Mutating a nanobody against Entamoeba proliferating cell nuclear antigen

The surface in question is a patch of strands and loops on Entamoeba proliferating cell nuclear antigen, the sliding clamp of DNA replication. It mixes small polar side chains with hydrophobic and charged ones. All structures and binding outcomes here are computational estimates, and none has been measured.

Target sequence: MSKFAFKNLEELKGIVQMIEKTNADYIPFVLDQDSLKIQMINSSTTVYFSVELKEELFHYLTCKERIQFSVPSQFFCNYILKTCQVSSELTVEIKKKKILFTTYKKGSPFTSGIPLTLCKSTIEFQQPKKKGDARITMKTIELIKSVKVVAGMDQPQISFKIHKNGKYEIIGSGNSIYQDSIQYFNEDGVLASVNLKETFNTSALLSFICVSPPLDYITILFYKSGPTYFQYHNALLDIVVVISKMRD

Starting nanobody (VHH) sequence: QVQLVESGGGLVQAGDSLRLSCAASGLTSSNPVMGWFRQAPGREREFVASITSFGVKLYGTDSVKGRFAISRDNAKNTMYLQMNSLKPEDTAVYYCAAVLNPKSLEYFDYWGQGTQVTVSS

The predicted pose of the binder on its target:
């Protein structure tokens, strides 16, 4: 049957945080020959994310045929967090009627099991049809800092204002007491065919973009008509977050 | 009040394509979800596909996989179902559905009257 063993659980902590913010009862997994994928939408259906855990994250990944299955979110999140406290090792085995999770504490195995539940529906992540009307590439840590500045000023809205000349601004707004906060950027990682401004809930970016540990770079794709894509990766993970924008 | 009006149904030959449309009004929430269901005679209504306001799609059974495509034009408040390589098994009444404050991509509060699709062999 299919099985896999994680090399590194630290990369999963940020993903657990994202999963918890969805308020979903179950996590849908897609296991292929070379990766494990998690594709979820939050309960208000305003944020979609896709995480691909690449084969480099695993000591081994064995999959005879593509399988889509679900795991209770509380079980998985608590199991990962608990395992990270006592071990970096986690083995998952998918049997005909159950999934077994085994961790090791000083060489001693501890196994937990859940019933195997196959997914009945398939979420499809829609690929961007073009490179966006505007594009920002920046260090992920710098974006996290900027979002936290807006949140620290208790601004419920965050906007990206992008100019054709490659300058952009991150604007916090919507607090009835404070004036808007504006952070100015003039960086090489901006491509824009149009001037545009897009506004989001600050809490959505805090919950789904501020992943720990931060990956090196993030690319943000903006469309005049359509959602915004936040794409980031390293050698172990590919993450795409799609966030609906607020209406004017 | 939400109103949903399907169009584009009809009689076609096996292997043909057809595009259904659903014009919506009264979608007053910020992130309404729209979807398609179908019901063949003597069978239960089945989920075909759904789509969020920002283009995340959910497809029902593998039997429609790769043949049907859902899409949405938010500016026109219109949802589409492109049906390719139609088979006699696709013969059904197709219903448009919507939900204003969604909790999932499969539960819907509002329904259209349906449009008949008939695929002859």
């Amino acid at each position: 049957m299919s099985k896999f063993a994680f090399k590194n659980l630290e990369e999963l902590k940020g993903i657990v945080q994202m999963i918890e913010k969805t308020n979903a009862d179950y996590i849908p997994f897609v296991l292929d020959q070379d990766s494990l994928k998690i594709q979820m939408i939050n309960s208000s259906t305003t944020v979609y994310f896709s995480v691909e855990l690449k084969e480099e994250l695993f000591h081994y990944l064995t999959c005879k045929e593509r399988i889509q299955f679900s795991v209770p979110s509380q079980f998985f999140c608590n199991y990962i967090l608990k395992t990270c406290q006592v071990s970096s090792e986690l083995t998952v085995e998918i049997k005909k009627k159950k999934i077994l999770f085994t961790t090791y504490k000083k060489g001693s195995p501890f196994t937990s099991g859940i019933p195997l539940t196959l997914c009945k529906s398939t979420i499809e992540f829609q690929q961007p049809k073009k490179k966006g009307d505007a594009r920002i590439t920046m260090k992920t840590i710098e974006l996290i800092k900027s979002v936290k500045v807006v949140a620290g000023m208790d601004q419920p809205q965050i906007s990206f204002k992008i100019h054709k000349n490659g300058k952009y601004e991150i604007i916090g707004s919507g607090n009835s007491i404070y004036q808007d906060s504006i952070q100015y950027f003039n960086e090489d990682g901006v491509l824009a065919s149009v001037n545009l401004k897009e506004t989001f809930n600050t809490s959505a970016l805090l919950s789904f973009i501020c992943v720990s540990p931060p990956l090196d770079y993030i690319t943000i794709l903006f469309y005049k008509s359509g959602p915004t894509y936040f794409q980031y990766h390293n050698a172990l993970l590919d993450i795409v977050v799609v966030i609906s924008k607020m209406r004017d | 009040q939400v109103q949903l009006v399907e169009s584009g149904g009809g009689l076609v030959q096996a292997g043909d394509s057809l595009r259904l449309s659903c014009a919506a009004s009264g979608l007053t929430s910020s992130n309404p979800v729209m979807g398609w269901f179908r019901q063949a005679p003597g069978r239960e209504r089945e989920f075909v596909a759904s789509i969020t306001s920002f283009g995340v799609k959910l497809y029902g059974t593998d039997s429609v996989k790769g043949r049907f495509a859902i899409s949405r034009d938010n500016a026109k408040n219109t949802m589409y179902l492109q049906m390719n390589s139609l088979k006699p098994e696709d013969t059904a009444v197709y219903y448009c559905a919507a939900v204003l404050n969604p909790k999932s991509l499969e539960y819907f509060d509002y329904w259209g009257q349906g449009t008949q699709v008939t695929v002859s062999s």

Numbering runs sequentially along each chain, without an antibody scheme. Mutations are always in the binder, and each mutant is made from and compared with the best design so far, called the reference. Initially that is the starting nanobody, which has no reliably predicted binding pose.

The first mutant combines p.Thr52Asn and p.Leu58Gln in CDR2, where neither original residue has contacts that can be trusted. It underperforms in silico and is dropped. The pose stays uncertain, so contacts cannot explain the result, and neither amide can be blamed individually.

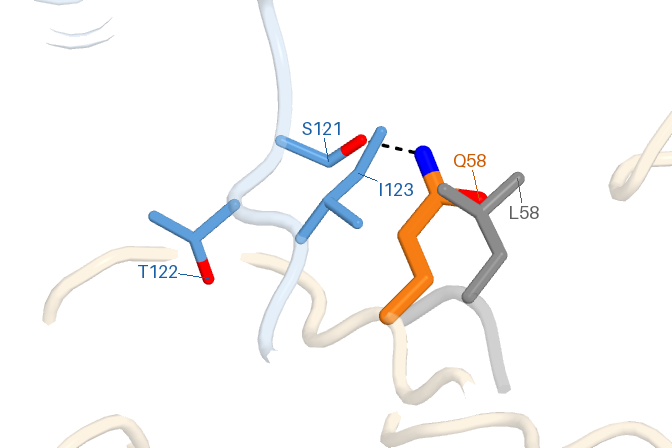
The p.Leu58Gln site beside target Ser121, Thr122 and Ile123, with the old side chain gray, the new one orange and target residues blue. Here and below, any dashes link polar atoms that lie close in one sampled model; the text counts only contacts that most of the models share.

Next, p.Leu58Ser alone puts a small hydroxyl side chain in place of that leucine, whose partners are still undefined. This is expected to reduce affinity, and the reference stands. No dependable pose emerges, though both polar replacements are consistent with a preference for hydrophobic bulk here.

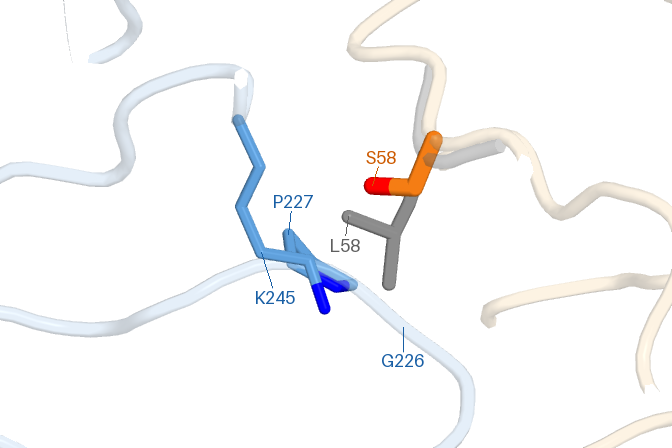
The p.Leu58Ser site, old binder overlaid on the new pose, with target Gly226, Pro227 and Lys245.

In CDR3, p.Ser104Gly removes the side chain of a serine that also has no assignable contacts. The mutant outperforms the starting design in silico and becomes the reference. A credible pose appears, with a main-chain hydrogen bond between Gly104 and target Ser43. Glycine probably lets the loop approach closely or adopt a turn that is awkward for other residues.

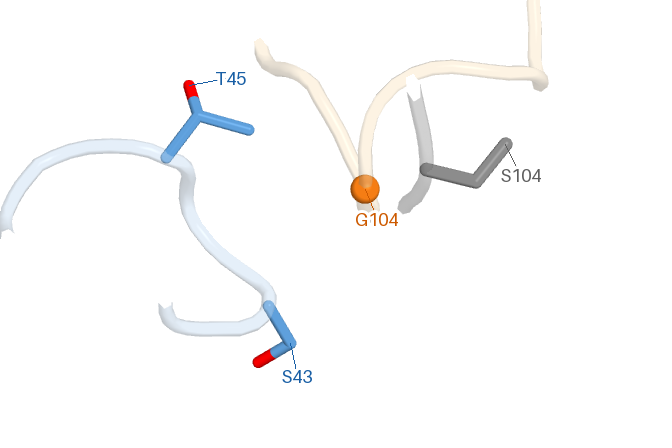
The p.Ser104Gly site with target Ser43 and Thr45.

With p.Phe54Trp, a larger aromatic replaces a CDR2 ring that rests against target Thr45, Thr46, Pro227, Val242 and Ser244. The change is expected to enhance affinity greatly and is carried forward. Trp54 lies against target Thr45, Thr46, Val47 and Ser244, while binder Asn31 loses hydrogen bonding to Thr45. The broader indole may fill this partly polar surface well enough to outweigh that loss.

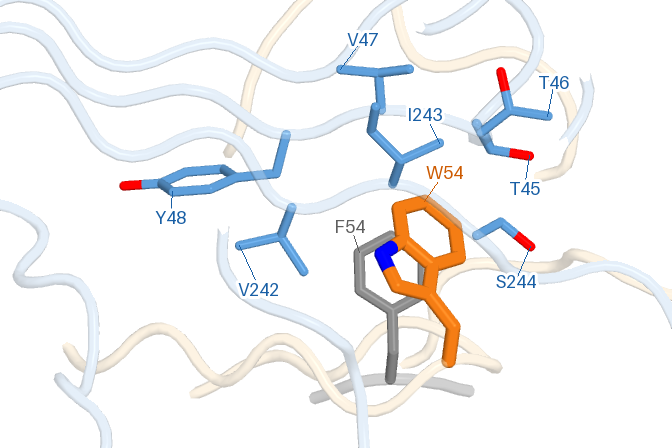
The p.Phe54Trp site among target Thr45, Thr46, Val47, Tyr48, Val242 and Ser244.

Another aromatic comes in with p.Leu100Phe, at a CDR3 leucine that only grazes target Ser43 and Thr45. Predicted affinity is essentially unchanged, so leucine stays. Phenylalanine skims the same residues, presumably too peripheral for its ring to matter. A new hydrogen bond from binder Glu106 to target Ser121 brings no evident net benefit.

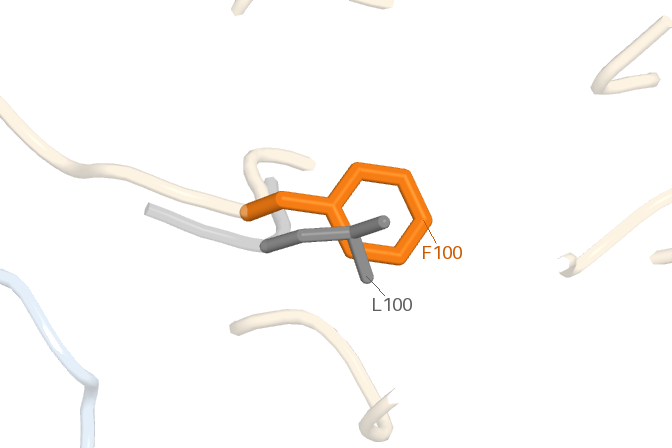
The p.Leu100Phe site, with no target residue near enough to draw.

The following mutant carries p.Asn31His, p.Trp54His and p.Leu58Asn. In the reference, the backbone of CDR1 Asn31 hydrogen-bonds to target Thr45, Trp54 covers the patch just described, and Leu58 sits against target Tyr48, Ile123 and Phe125. The combination underperforms severely in silico and is discarded. Its pose is unreliable, plausibly because hydrophobic surface is lost at 54 and 58, although the individual effects cannot be separated.

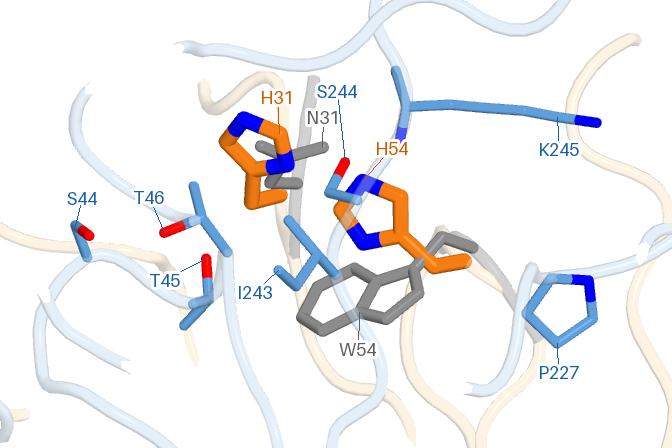
The p.Trp54His and p.Asn31His sites, overlaid on the reference pose, near target Ser44, Thr45, Thr46, Pro227 and Ser244.

Back in CDR3, p.Pro102Leu replaces a proline that leans on target Thr45. A large drop in affinity is expected, and proline is retained. The model no longer places the binder with confidence. Proline restricts the backbone, so it may hold the loop in a shape that the more flexible, bulkier leucine cannot maintain.

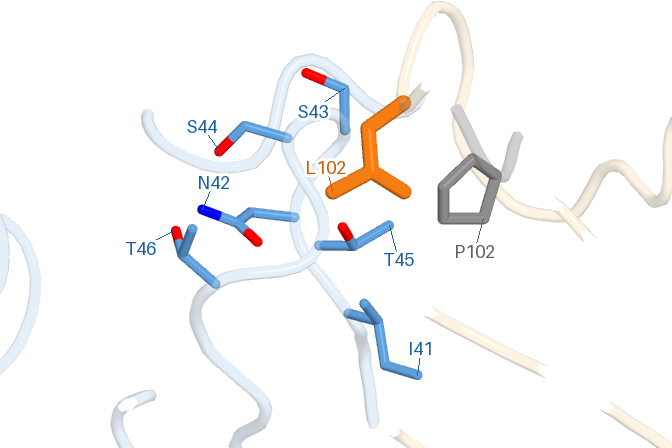
The p.Pro102Leu site, overlaid on the reference pose, with target Ile41, Ser43, Ser44 and Thr45.

Further along that loop, p.Leu105Ser shortens a side chain that contacts target Gln39, Met40, Ile41 and Ile123. In silico, this mutant underperforms by a wide margin, leaving the reference in place. It has no trustworthy pose. Serine is probably too small and polar to cover the target's isoleucines.

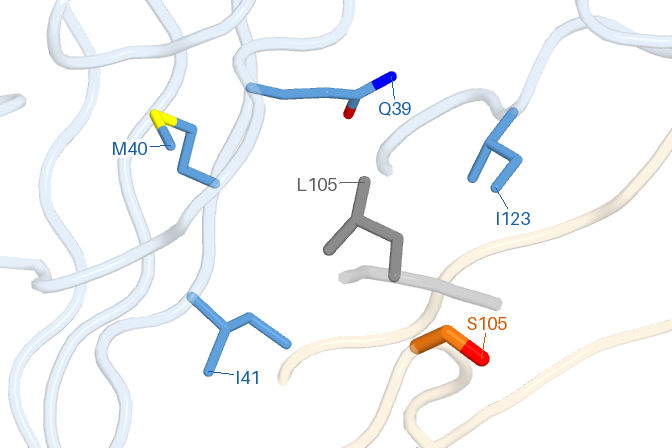
The p.Leu105Ser site, overlaid on the reference pose, with target Gln39, Met40, Ile41 and Ile123.

The mutation p.Leu58Ile moves the branch point of the leucine lying against target Tyr48, Ile123 and Phe125. It is expected to reduce affinity sharply and is not kept. Ile58 retains Ile123 but loses the aromatic partners, and a hydrogen bond gained between binder Glu106 and target Ser121 does not compensate. Taken with the polar replacements, this suggests that the position needs leucine's shape as well as its hydrophobicity.

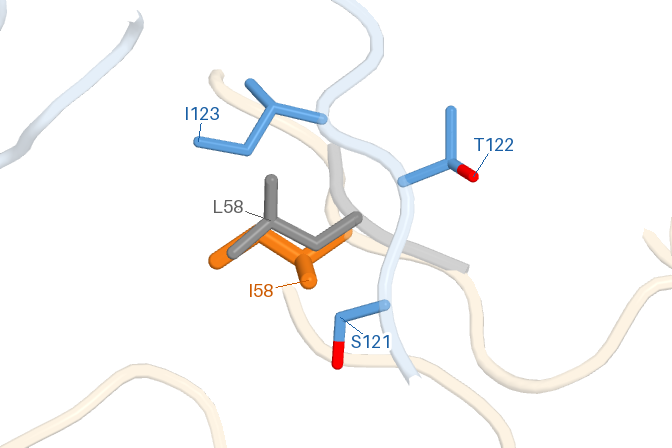
The p.Leu58Ile site, old binder overlaid on the new pose, with target Ser121, Thr122 and Ile123.

Now p.Trp54Tyr is paired with p.Pro102His, altering the ring on target Thr45, Thr46, Val47 and Ser244 and the proline on Thr45. The pair heavily underperforms the reference in silico and is set aside. The pose becomes uncertain. Either change could be responsible, since a smaller ring at 54 and loss of proline at 102 have each been less favorable separately.

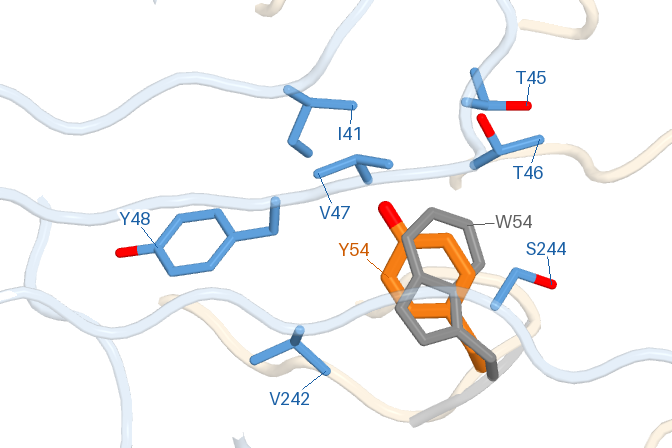
The p.Trp54Tyr site, overlaid on the reference pose, with target Thr45, Thr46, Val47, Tyr48 and Val242.

In p.Asn101Gln, an extra methylene lengthens a CDR3 side chain that hydrogen-bonds to the backbone of target Ser43. The mutant performs about level with the reference in silico, and asparagine remains. Gln101 merely brushes Ser43, which suggests that the original hydrogen bond contributes little.

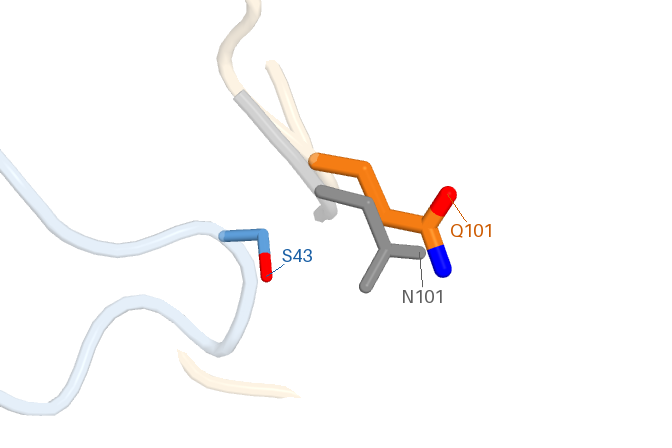
The p.Asn101Gln site beside target Ser43.

The mutations p.Val99Ser and p.Tyr107Arg change CDR3 residues that make no consistent contact with the target. Together they are expected to enhance affinity, and both enter the reference. Neither new residue engages the target steadily, but in CDR1, Ser30 now meets target Arg247 and Asn31 regains hydrogen bonding to Thr45, including its backbone. An indirect shift of the loops is possible, though the contacts do not show how or which mutation matters.

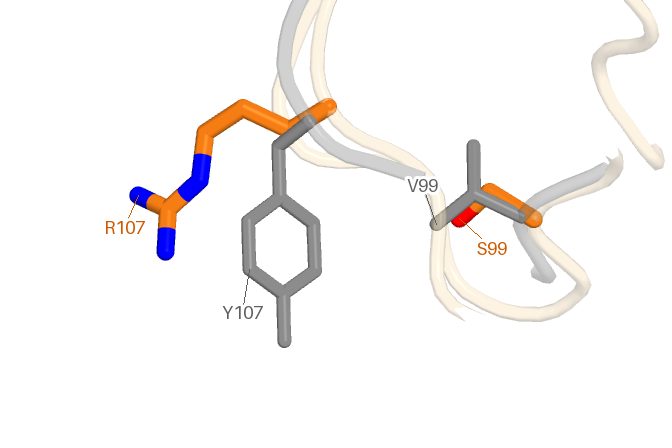
The p.Val99Ser and p.Tyr107Arg sites, old binder overlaid on the new pose, with no target residue near enough to draw.

Then come p.Ser30Trp, p.Lys57Tyr and p.Gly104Thr together. Ser30 touches target Arg247, while CDR2 Lys57 and CDR3 Gly104 form main-chain hydrogen bonds with target Glu124 and Ser43, respectively. This set is expected to reduce affinity drastically, so the reference holds. No convincing pose remains. Putting a side chain back at 104 is a reasonable suspect, given the serine comparison, but either aromatic could also interfere.

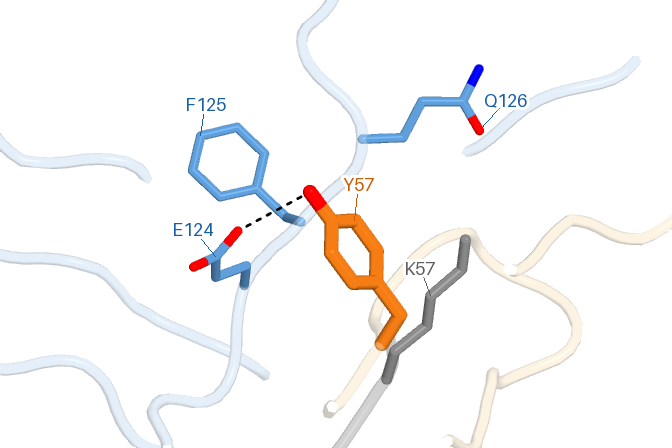
The p.Lys57Tyr site with target Glu124, Phe125 and Gln126.

Another mutant joins p.Ser30Asn, p.Pro32Ser and p.Leu105Met. Ser30 lies against target Arg247, CDR1 Pro32 has no stable partner, and Leu105 now contacts target Ile41 and Thr45. It outperforms the reference in silico and replaces it. Asn30 keeps Arg247, Ser32 still lacks a steady contact, and Met105 keeps only Ile41. Binder Asn31 also loses its bond to the Thr45 backbone, so the contacts do not explain the gain. Methionine preserves the hydrophobic bulk that serine lacked at 105, but no single mutation can take the credit.

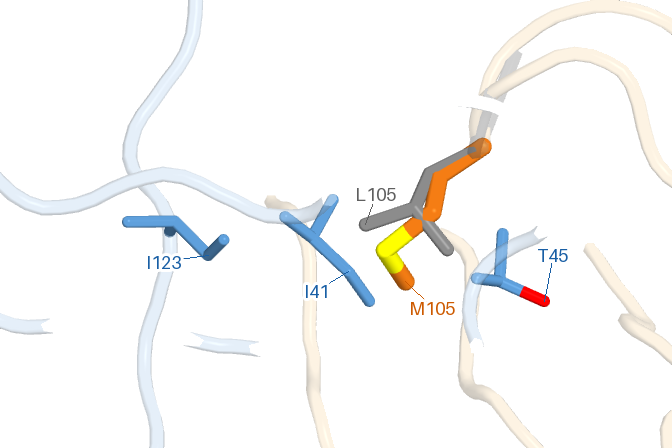
The p.Leu105Met site with target Ile41, Thr45 and Ile123.

With p.Gly104Arg, a long, charged side chain is added where the glycine backbone bonds to target Ser43. The expected result is a steep reduction in affinity, and glycine stays. Arg104 loses that hydrogen bond and makes only glancing contact with target Asp25 and Ser43. Any attraction to the aspartate apparently cannot offset a disturbed backbone fit, in line with the serine and threonine variants.

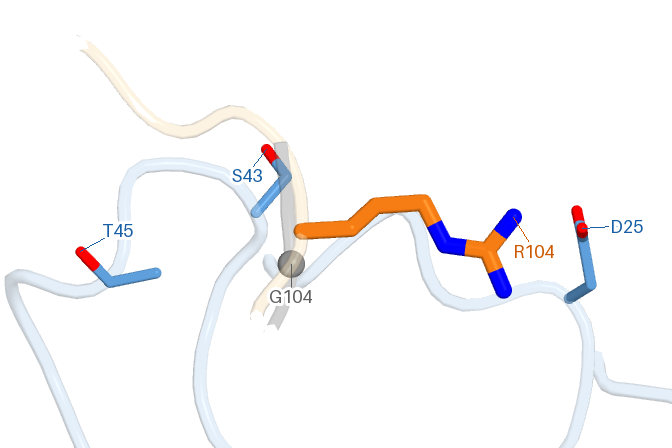
The p.Gly104Arg site with target Asp25, Ser43 and Thr45.

The best design overall carries p.Ser30Asn, p.Pro32Ser, p.Phe54Trp, p.Val99Ser, p.Ser104Gly, p.Leu105Met and p.Tyr107Arg. It far outperforms the starting nanobody in silico and has a confidently predicted interface.

Final nanobody sequence: QVQLVESGGGLVQAGDSLRLSCAASGLTSNNSVMGWFRQAPGREREFVASITSWGVKLYGTDSVKGRFAISRDNAKNTMYLQMNSLKPEDTAVYYCAASLNPKGMERFDYWGQGTQVTVSS

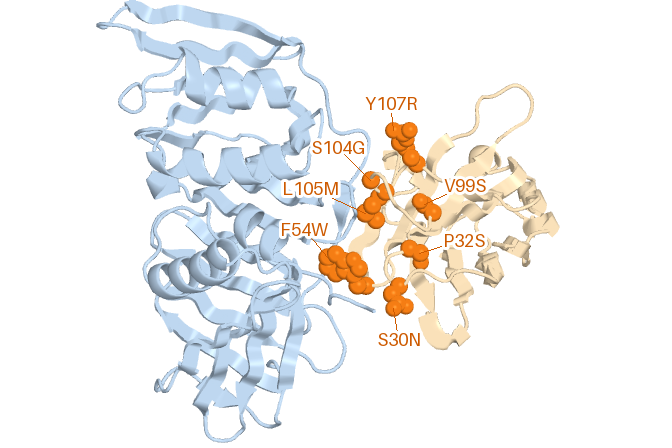
The final complex, with the target pale blue, the binder pale orange and side chains that differ from the start shown as orange spheres.

For this target, the predictions favor a CDR2 that combines hydrophobic coverage with backbone pairing. Position 54 prefers a large aromatic: in the final model, Trp54 hydrogen-bonds to the target's Thr45 backbone and contacts Thr46, Val47, Tyr48, Phe125, Pro227, Val242 and Ser244. Position 58 prefers leucine, which ends up along target Ser121 to Ile123. Binder Val56 covers target Ile41, Tyr48, Ile123 and Phe125, and the backbones of binder Lys57 and Tyr59 pair with target Glu124 and Thr122. Framework Lys65 sits near the like-charged target Arg66, a possible liability left untested.

Around the target's Ser43 to Thr45 loop, the predictions favor proline at binder position 102, glycine at 104, and a sizeable hydrophobic residue, leucine or methionine, at 105 against target Ile41. Binder Asn31 adds hydrogen bonds to target Ser44 and Thr45, while positions 100 and 101 tolerate the changes tried. The models argue against smaller rings at 54, polar or beta-branched residues at 58, replacing the proline at 102, adding a side chain at 104, and a small polar residue at 105.